The starting design is a 117-residue nanobody (VHH) that lays its CDR loops and one framework face against an aminotransferase class I/II-fold pyridoxal phosphate-dependent enzyme from Paraburkholderia nemoris. Nothing here comes from an assay: structures and effects on binding alike are model predictions.

The target, possibly one domain of the enzyme: MAPGTLSQEIVVNLLKHGIDEHVARVRRRYQERRDAMLNALQAHLHPYATWNAPEGGFFVWVKLSVPIDARELLDKAIENGVAYVPGSEFHHDAHASSSLRLSFSSADPQLMAEAIRRLADTIAAAIKNTISD

The starting binder: EVQLVESGGGLVQTGGSLRLSCTASGSIFGISSMGWYRQVPGTQYELVAGIYSNGYIFYEDSVKGRFTISRDNAKNTLYLQMNSLKPEDTGMYYCAGSHINKLADSWGQGTQVTVSS

The predicted pose of the binder on its target:
């Protein structure tokens, strides 16, 4: 700060400190929501799917490891109160039918965990129908 | 239901600039966090920049200092100013918005950005 006086440096440092604290707080809230999603996935979807923990962003990409088309499953998931974006909306290759996208950045952690539990129940029911047939 | 529409993509030379716009229409209530993703076909989507609901702004390391994200809430429009473009910035750019208390989100159709050497 070549042009600054001591008082200017003190004011700049105070503003930077307040910005740093705000940034840390909002990053922590992001991490809490991300971790809530990942914990719910591990608790409920682990038998049916894999995913990568995101370093940033608003979504987790989930790959189903069972022979269920994510687009076809969507109607039943919506009936159970859960909506997601099936991978076929953005992919036109073989991997699109078994993937889906889940948003976590704005959801209350408890609502998120309940939604993931209902998604798991929807998948489990679809598996039973496929095996029984 | 919210519709997101991107515009401003195109062909530009290395070192050039583009400004992407994303306008939200329809039932815009409940969109909180917005951002830009990009993809070269056959690759994973990459978050480019985002504005979280609490005002925190994120940039991918490769675009820091070159790209600036901004949001005009009165116009329900998200912008991405892209300066000093490089060939590796080439891709389809998607506007995305997260919904309050939902797992679902909205994405636009994408706008192509092509940076020639």
């Amino acid at each position: 700060m070549a042009p600054g006086t001591l008082s200017q440096e003190i004011v700049v440092n105070l503003l930077k400190h307040g910005i740093d604290e705000h940034v840390a707080r909002v990053r922590r809230r992001y991490q809490e929501r991300r971790d809530a999603m990942l914990n719910a996935l591990q608790a409920h979807l682990h038998p049916y799917a894999t995913w990568n923990a995101p370093e940033g962003g608003f979504f987790v990409w989930v790959k189903l490891s069972v022979p269920i088309d994510a687009r076809e499953l969507l109607d039943k998931a919506i009936e159970n109160g859960v909506a997601y974006v099936p991978g076929s909306e953005f992919h036109h290759d073989a991997h699109a039918s078994s993937s889906l996208r889940l948003s976590f950045s704005s959801a209350d952690p408890q609502l998120m965990a309940e939604a993931i539990r209902r998604l798991a129940d929807t998948i489990a029911a679809a598996i039973k129908n496929t095996i029984s047939d | 239901e919210v519709q997101l529409v991107e515009s401003g993509g195109g062909l530009v030379q290395t070192g050039g600039s583009l400004r992407l716009s994303c306008t939200a229409s329809g039932s815009i209530f409940g969109i909180s966090s917005m951002g830009w993703y990009r993809q070269v076909p056959g690759t994973q989507y990459e978050l480019v920049a985002g504005i979280y609901s609490n005002g925190y702004i994120f940039y991918e390391d490769s675009v820091k200092g070159r790209f600036t994200i901004s949001r005009d809430n009165a116009k329900n429009t998200l912008y991405l100013q892209m300066n000093s473009l490089k060939p590796e910035d080439t891709g389809m750019y998607y506007c995305a918005g997260s919904h309050i208390n939902k797992l679902a989100d909205s994405w636009g159709q994408g706008t192509q950005v092509t940076v020639s050497s």

Numbering runs sequentially along each chain and follows no antibody scheme. In CDR3, L103 rests among hydrophobic target side chains and D105 pairs with target R101. Framework residues Y37, Y45 and W107 cover the target's aromatic F58, F59, W61 and F90, while CDR2 reaches the target helix bearing V26 and Y30. Each design is made from the best so far, called the reference, and compared with it.

The first design is G35A + N54S + L103G. Binder G35 grazes target F58 and N54 rests on target V26. Binder L103 lies against target V82, L102, A115 and I116 and pairs its backbone with target S103. With these replacements, association with the target seems to deteriorate. No reliable pose emerges, but removing the leucine side chain plausibly leaves a hydrophobic pocket empty. The start remains the reference.

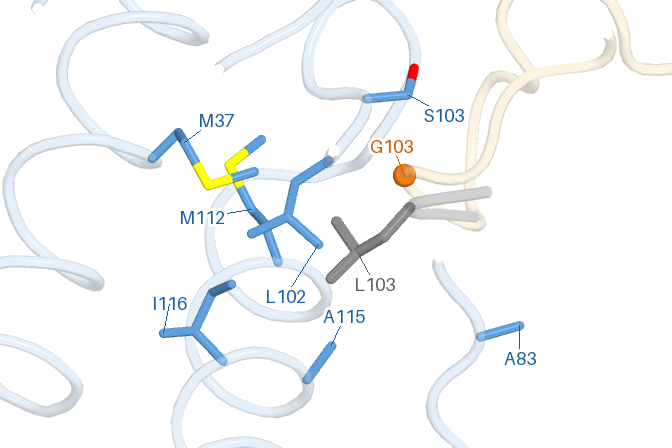
L103G is overlaid on the earlier pose near target L102, A115 and I116, with the old side chain gray, the new one orange and target residues blue. Dashes in these pictures mark polar contacts in a single prediction; the description keeps to bonds found in a majority of the models.

Y56I + I57T alters neighbors in CDR2. Y56 leans on target V26, whereas I57 has no lasting contact with the target. The modeled complex suggests that the pair, versus the reference, loosens binding. The new side chains cannot be placed with confidence; perhaps a branched isoleucine fits the target helix less well than a flat ring.

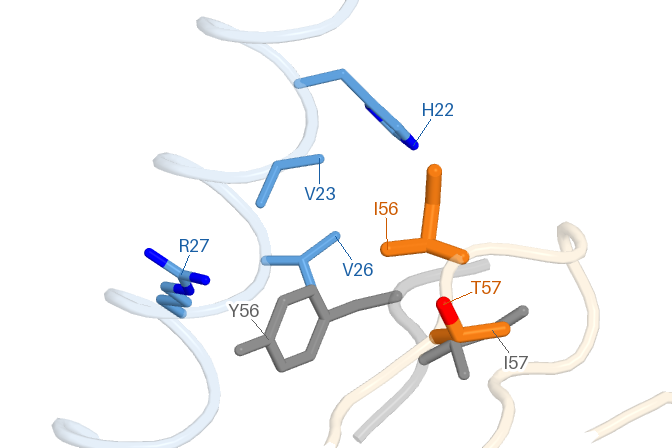
Y56I + I57T is shown beside target H22, V23, V26 and R27.

Next comes S98T + I100F + L103F, all in CDR3. Binder S98 hydrogen-bonds to target S105 and S106, I100 brushes the latter, and L103 occupies the hydrophobic pocket. With these applied, binding is presumably reduced. The pose is uncertain, but each replacement adds volume, so crowding is a reasonable guess.

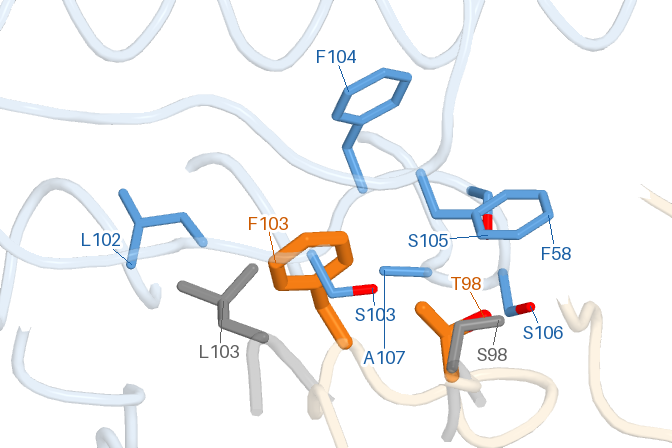
L103F and S98T are overlaid on the earlier pose near target L102, S103, S105 and S106.

In G35Y + Y56N + A96F, the original binder residues lie by target F58, V26 and F59, respectively. With this combination, the association seems to weaken. There is no dependable pose to inspect. Large rings at binder positions 35 and 96 may collide with the target's own rings, although the loss of Y56 could also matter.

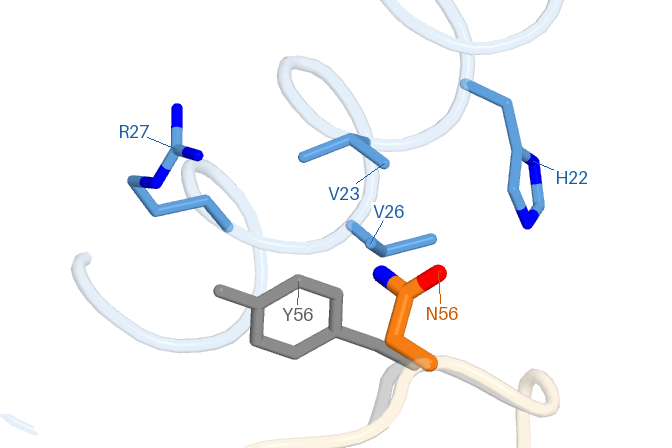
Y56N is overlaid on the earlier pose near target V23, V26 and R27.

S33M + D105L replaces a serine that sits against target F58 and an aspartate that touches target F59 and forms a salt bridge with target R101. Modeling suggests that this design binds more loosely than the reference. Its contacts are unresolved, but leucine cannot supply the negative charge that complements arginine, and methionine may need more room than the serine leaves.

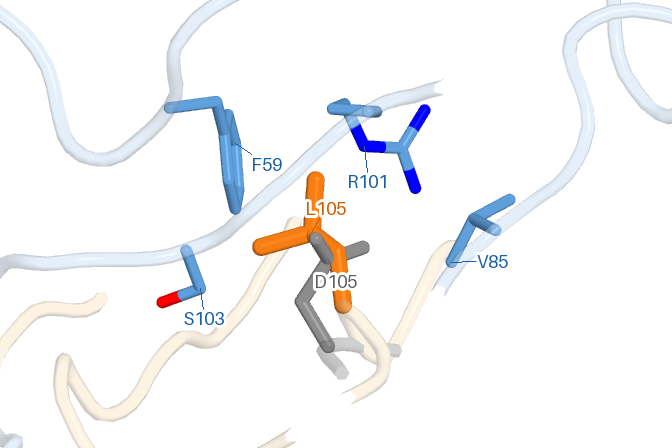
D105L is overlaid on the earlier pose near target F59 and R101.

Consider Y56I + A104T. Binder Y56 contacts target V26, while A104 lies against target A83 and Y84 and makes a backbone hydrogen bond with A83. With both replacements applied, binding is presumably diminished. No trustworthy arrangement is found. Y56I is shared with an earlier weaker design, which makes it a suspect, though neither design tests it alone.

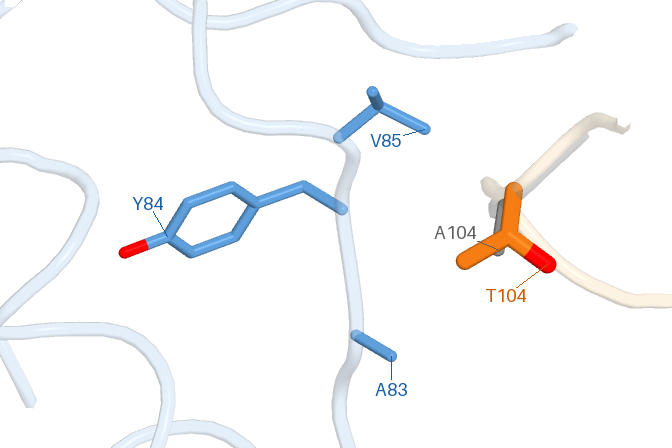
A104T is shown beside target A83, Y84 and V85.

I100V + D105S shortens both the isoleucine that skims target S106 and the aspartate paired with target R101. With this pair, association with the target seems to worsen. The model settles on no clear pose. Since designs with a hydrophobic and a neutral polar residue at binder position 105 both fall behind, the missing charge is a likely common cause.

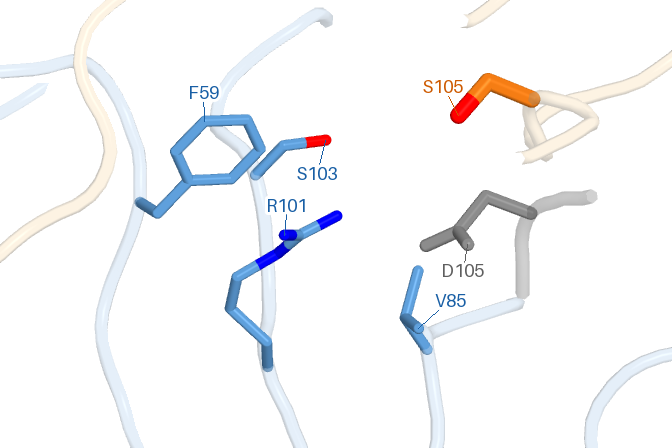
D105S is shown beside target F59, V85, R101 and S103.

G35R + Y56E puts charges where glycine grazes target F58 and tyrosine meets target V26. The prediction is that these replacements loosen binding, so the start is still the reference. The geometry is again unsettled. A long arginine may be hard to accommodate where there was no side chain, but its effect cannot be separated from that of the glutamate.

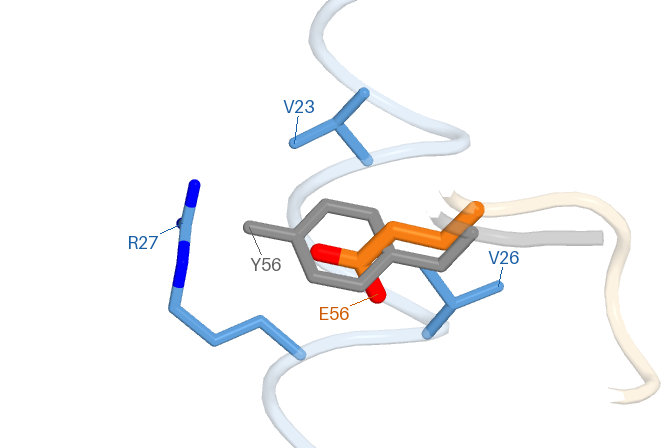
Y56E is overlaid on the earlier pose near target V23, V26 and R27.

N54D + A104T changes the asparagine resting on target V26 and the alanine lying against target A83 and Y84. With these applied, binding is presumably much enhanced, and this design becomes the reference. Binder D54 keeps the V26 contact and adds a salt bridge to target R29. T104 still meets target A83 and Y84, though without the backbone hydrogen bond.

Elsewhere, binder S98 gains a hydrogen bond to target S103 and L103 reaches target M37, while binder N101 lets go of target D108 and L111. The new charge pair is an attractive explanation, since aspartate adds charge with almost no change in shape, but the adjustment of CDR3 may contribute too. Notice that A104T has now appeared on both sides of the ranking.

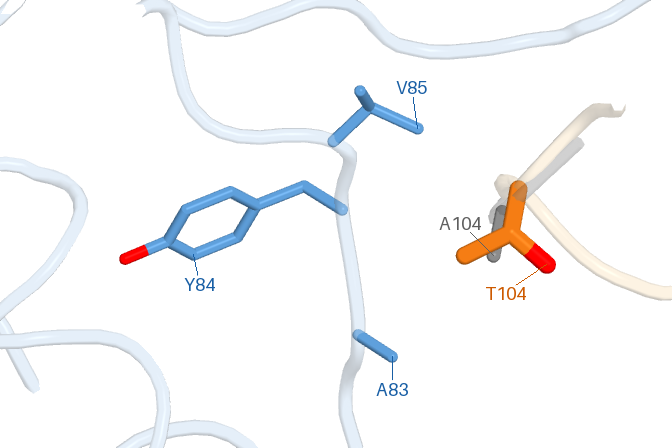
A104T is shown with target A83, Y84 and V85 around it.

I51A + K102Y + L103N follows. Binder I51 lightly touches target F58, and K102 skims target S103 and A107. In this reference, binder L103 nestles against target M37, L102 and A115. With these replacements, the association seems to deteriorate sharply. No pose is convincing; a polar amide probably suits the hydrophobic pocket poorly, even though it is near leucine in size.

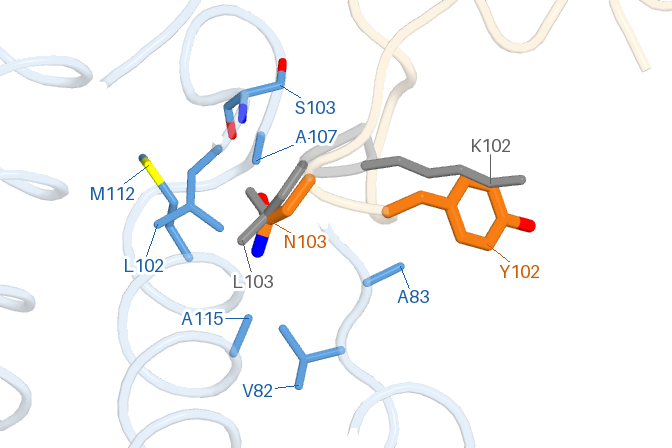
L103N and K102Y are shown near target V82, L102, S103, A107 and A115.

Y52K + Y56H + L103V alters that same leucine along with CDR2. Binder Y52 lies against target Y30 and F58 and hydrogen-bonds to the backbone of target G57, while Y56 covers target V23 and V26. Modeling suggests that this design, versus the reference, greatly loosens binding. Its placement is uncertain, but lysine lacks the aromatic face of Y52, and valine may be too short to fill the pocket.

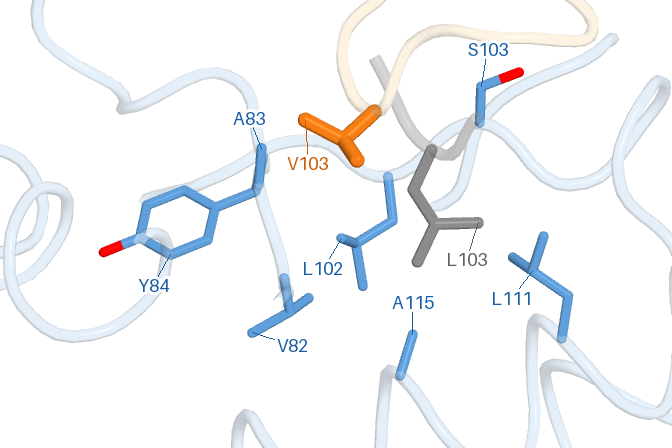
L103V is overlaid on the earlier pose near target V82, L102 and A115.

In Y52L + N101S + T104F, the tyrosine against target Y30 and F58 is replaced along with N101, whose backbone pairs with target S106, and T104, which meets target A83 and Y84. With these applied, binding is presumably much reduced. Without a reliable pose the cause stays open: either losing the ring at binder position 52 or adding one at 104 could spoil the fit.

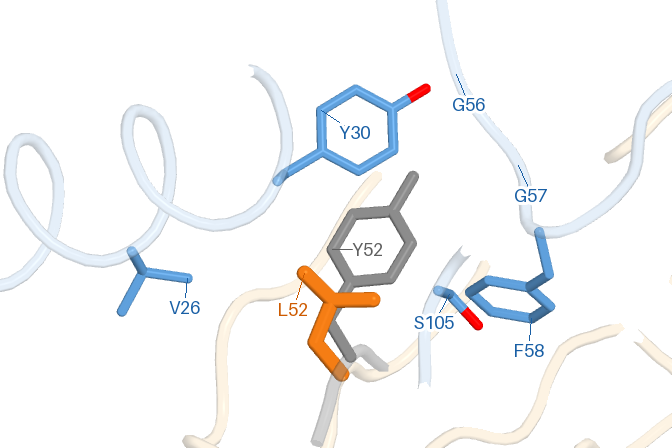
Y52L is overlaid on the earlier pose near target Y30, G57 and F58.

G35F + L103Q returns to the glycine beside target F58 and the leucine among target M37, L102 and A115. With this pair, the association seems to weaken severely. No new contacts can be assigned. The design plausibly combines crowding at binder position 35 with a polar group in a nonpolar pocket.

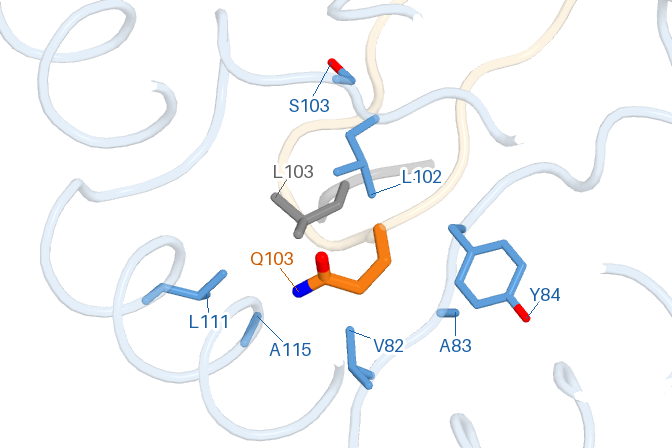
L103Q is overlaid on the earlier pose near target V82, L102 and A115.

Now take S32G + M34K + Y56E. Binder S32 hydrogen-bonds to target S106, M34 grazes target F58, and Y56 covers target V23 and V26. The modeled complex suggests that these replacements tighten binding, and the design becomes the reference. G32 only brushes target S106, K34 stays marginal to target F58, and E56 retains the contact with target V26.

Binder S98 and the backbone of S33 gain hydrogen bonds to target S106, and binder L47 shifts from target G56 to F58. The hydrogen bonds from binder Y52 to target G57 and from binder S98 to target S103 disappear. Glycine may let CDR1 settle differently, and glutamate may suit the arginine-rich target helix, but the contacts do not clearly explain the gain. Y56E also appeared in a weaker design with G35R, so it guarantees nothing by itself.

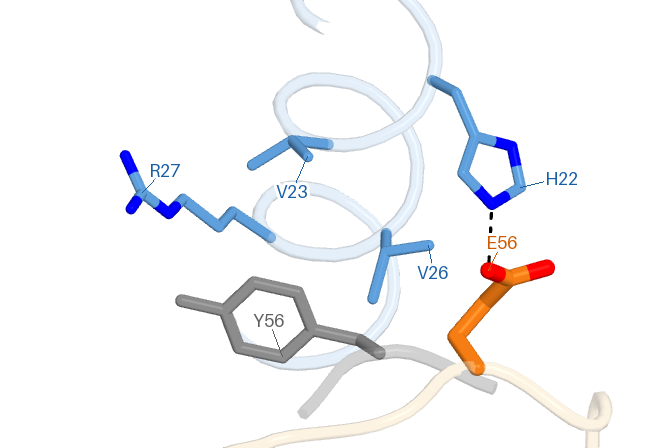
Y56E is shown beside target H22, V23, V26 and R27.

S33R + S98T replaces serines that both hydrogen-bond to target S105 and S106; S33 also sits against target F58. With these applied, binding is presumably far weaker, and the reference stands. The model offers no secure pose. Both replacements probably crowd a close polar network, consistent with the earlier designs that enlarged either serine.

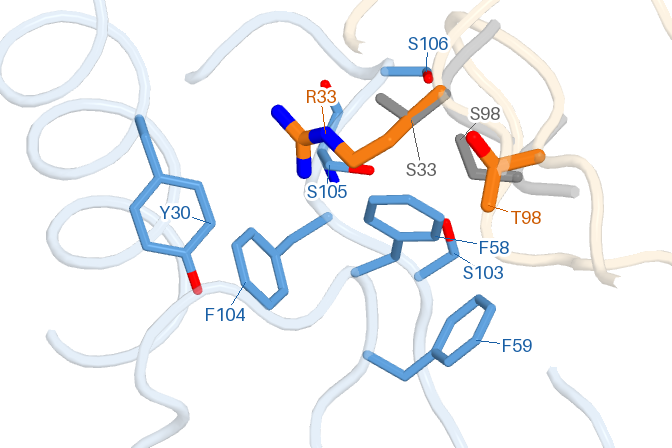
S33R + S98T is overlaid on the earlier pose near target F58, S105 and S106.

The best design overall carries S32G + M34K + N54D + Y56E + A104T. Its interface is modeled with confidence, and it is predicted to bind far better than the start.

Its sequence: EVQLVESGGGLVQTGGSLRLSCTASGSIFGIGSKGWYRQVPGTQYELVAGIYSDGEIFYEDSVKGRFTISRDNAKNTLYLQMNSLKPEDTGMYYCAGSHINKLTDSWGQGTQVTVSS

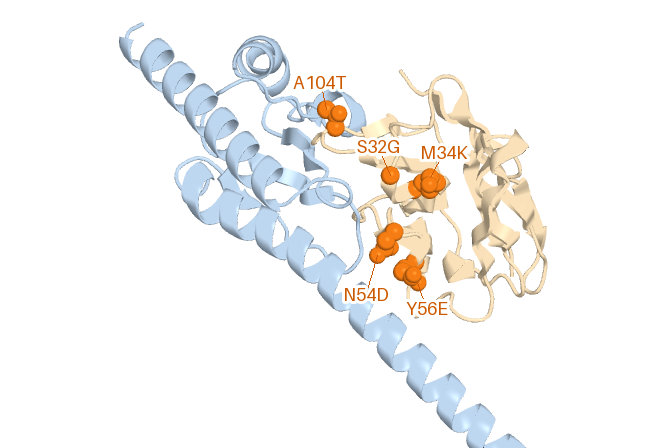
The whole final complex shows the target in pale blue and the binder in pale orange, with side chains that differ from the start as orange spheres.

Against this target, the predictions favor a CDR3 with leucine at 103 for the hydrophobic pocket, aspartate at 105 for target R101, and backbone pairing with target S103 and S106. They favor small serines at binder positions 33 and 98, facing target S105 and S106, and tyrosine at 52 against target Y30 and F58. Framework Y37, Y45 and W107 cover the aromatic patch in both the starting and final models, although no design varies them.

Acidic residues at binder positions 54 and 56 appear to suit the target helix, in company with G32, K34 and T104. None of these is tested alone, and the D54 salt bridge is not among the final model's main contacts, where binder S53 hydrogen-bonds to target R33. With the same caution about grouped replacements, the predictions argue against adding bulk at binder positions 33, 35, 96 or 98, removing the ring at 52 or the charge at 105, and making residue 103 smaller, larger or polar.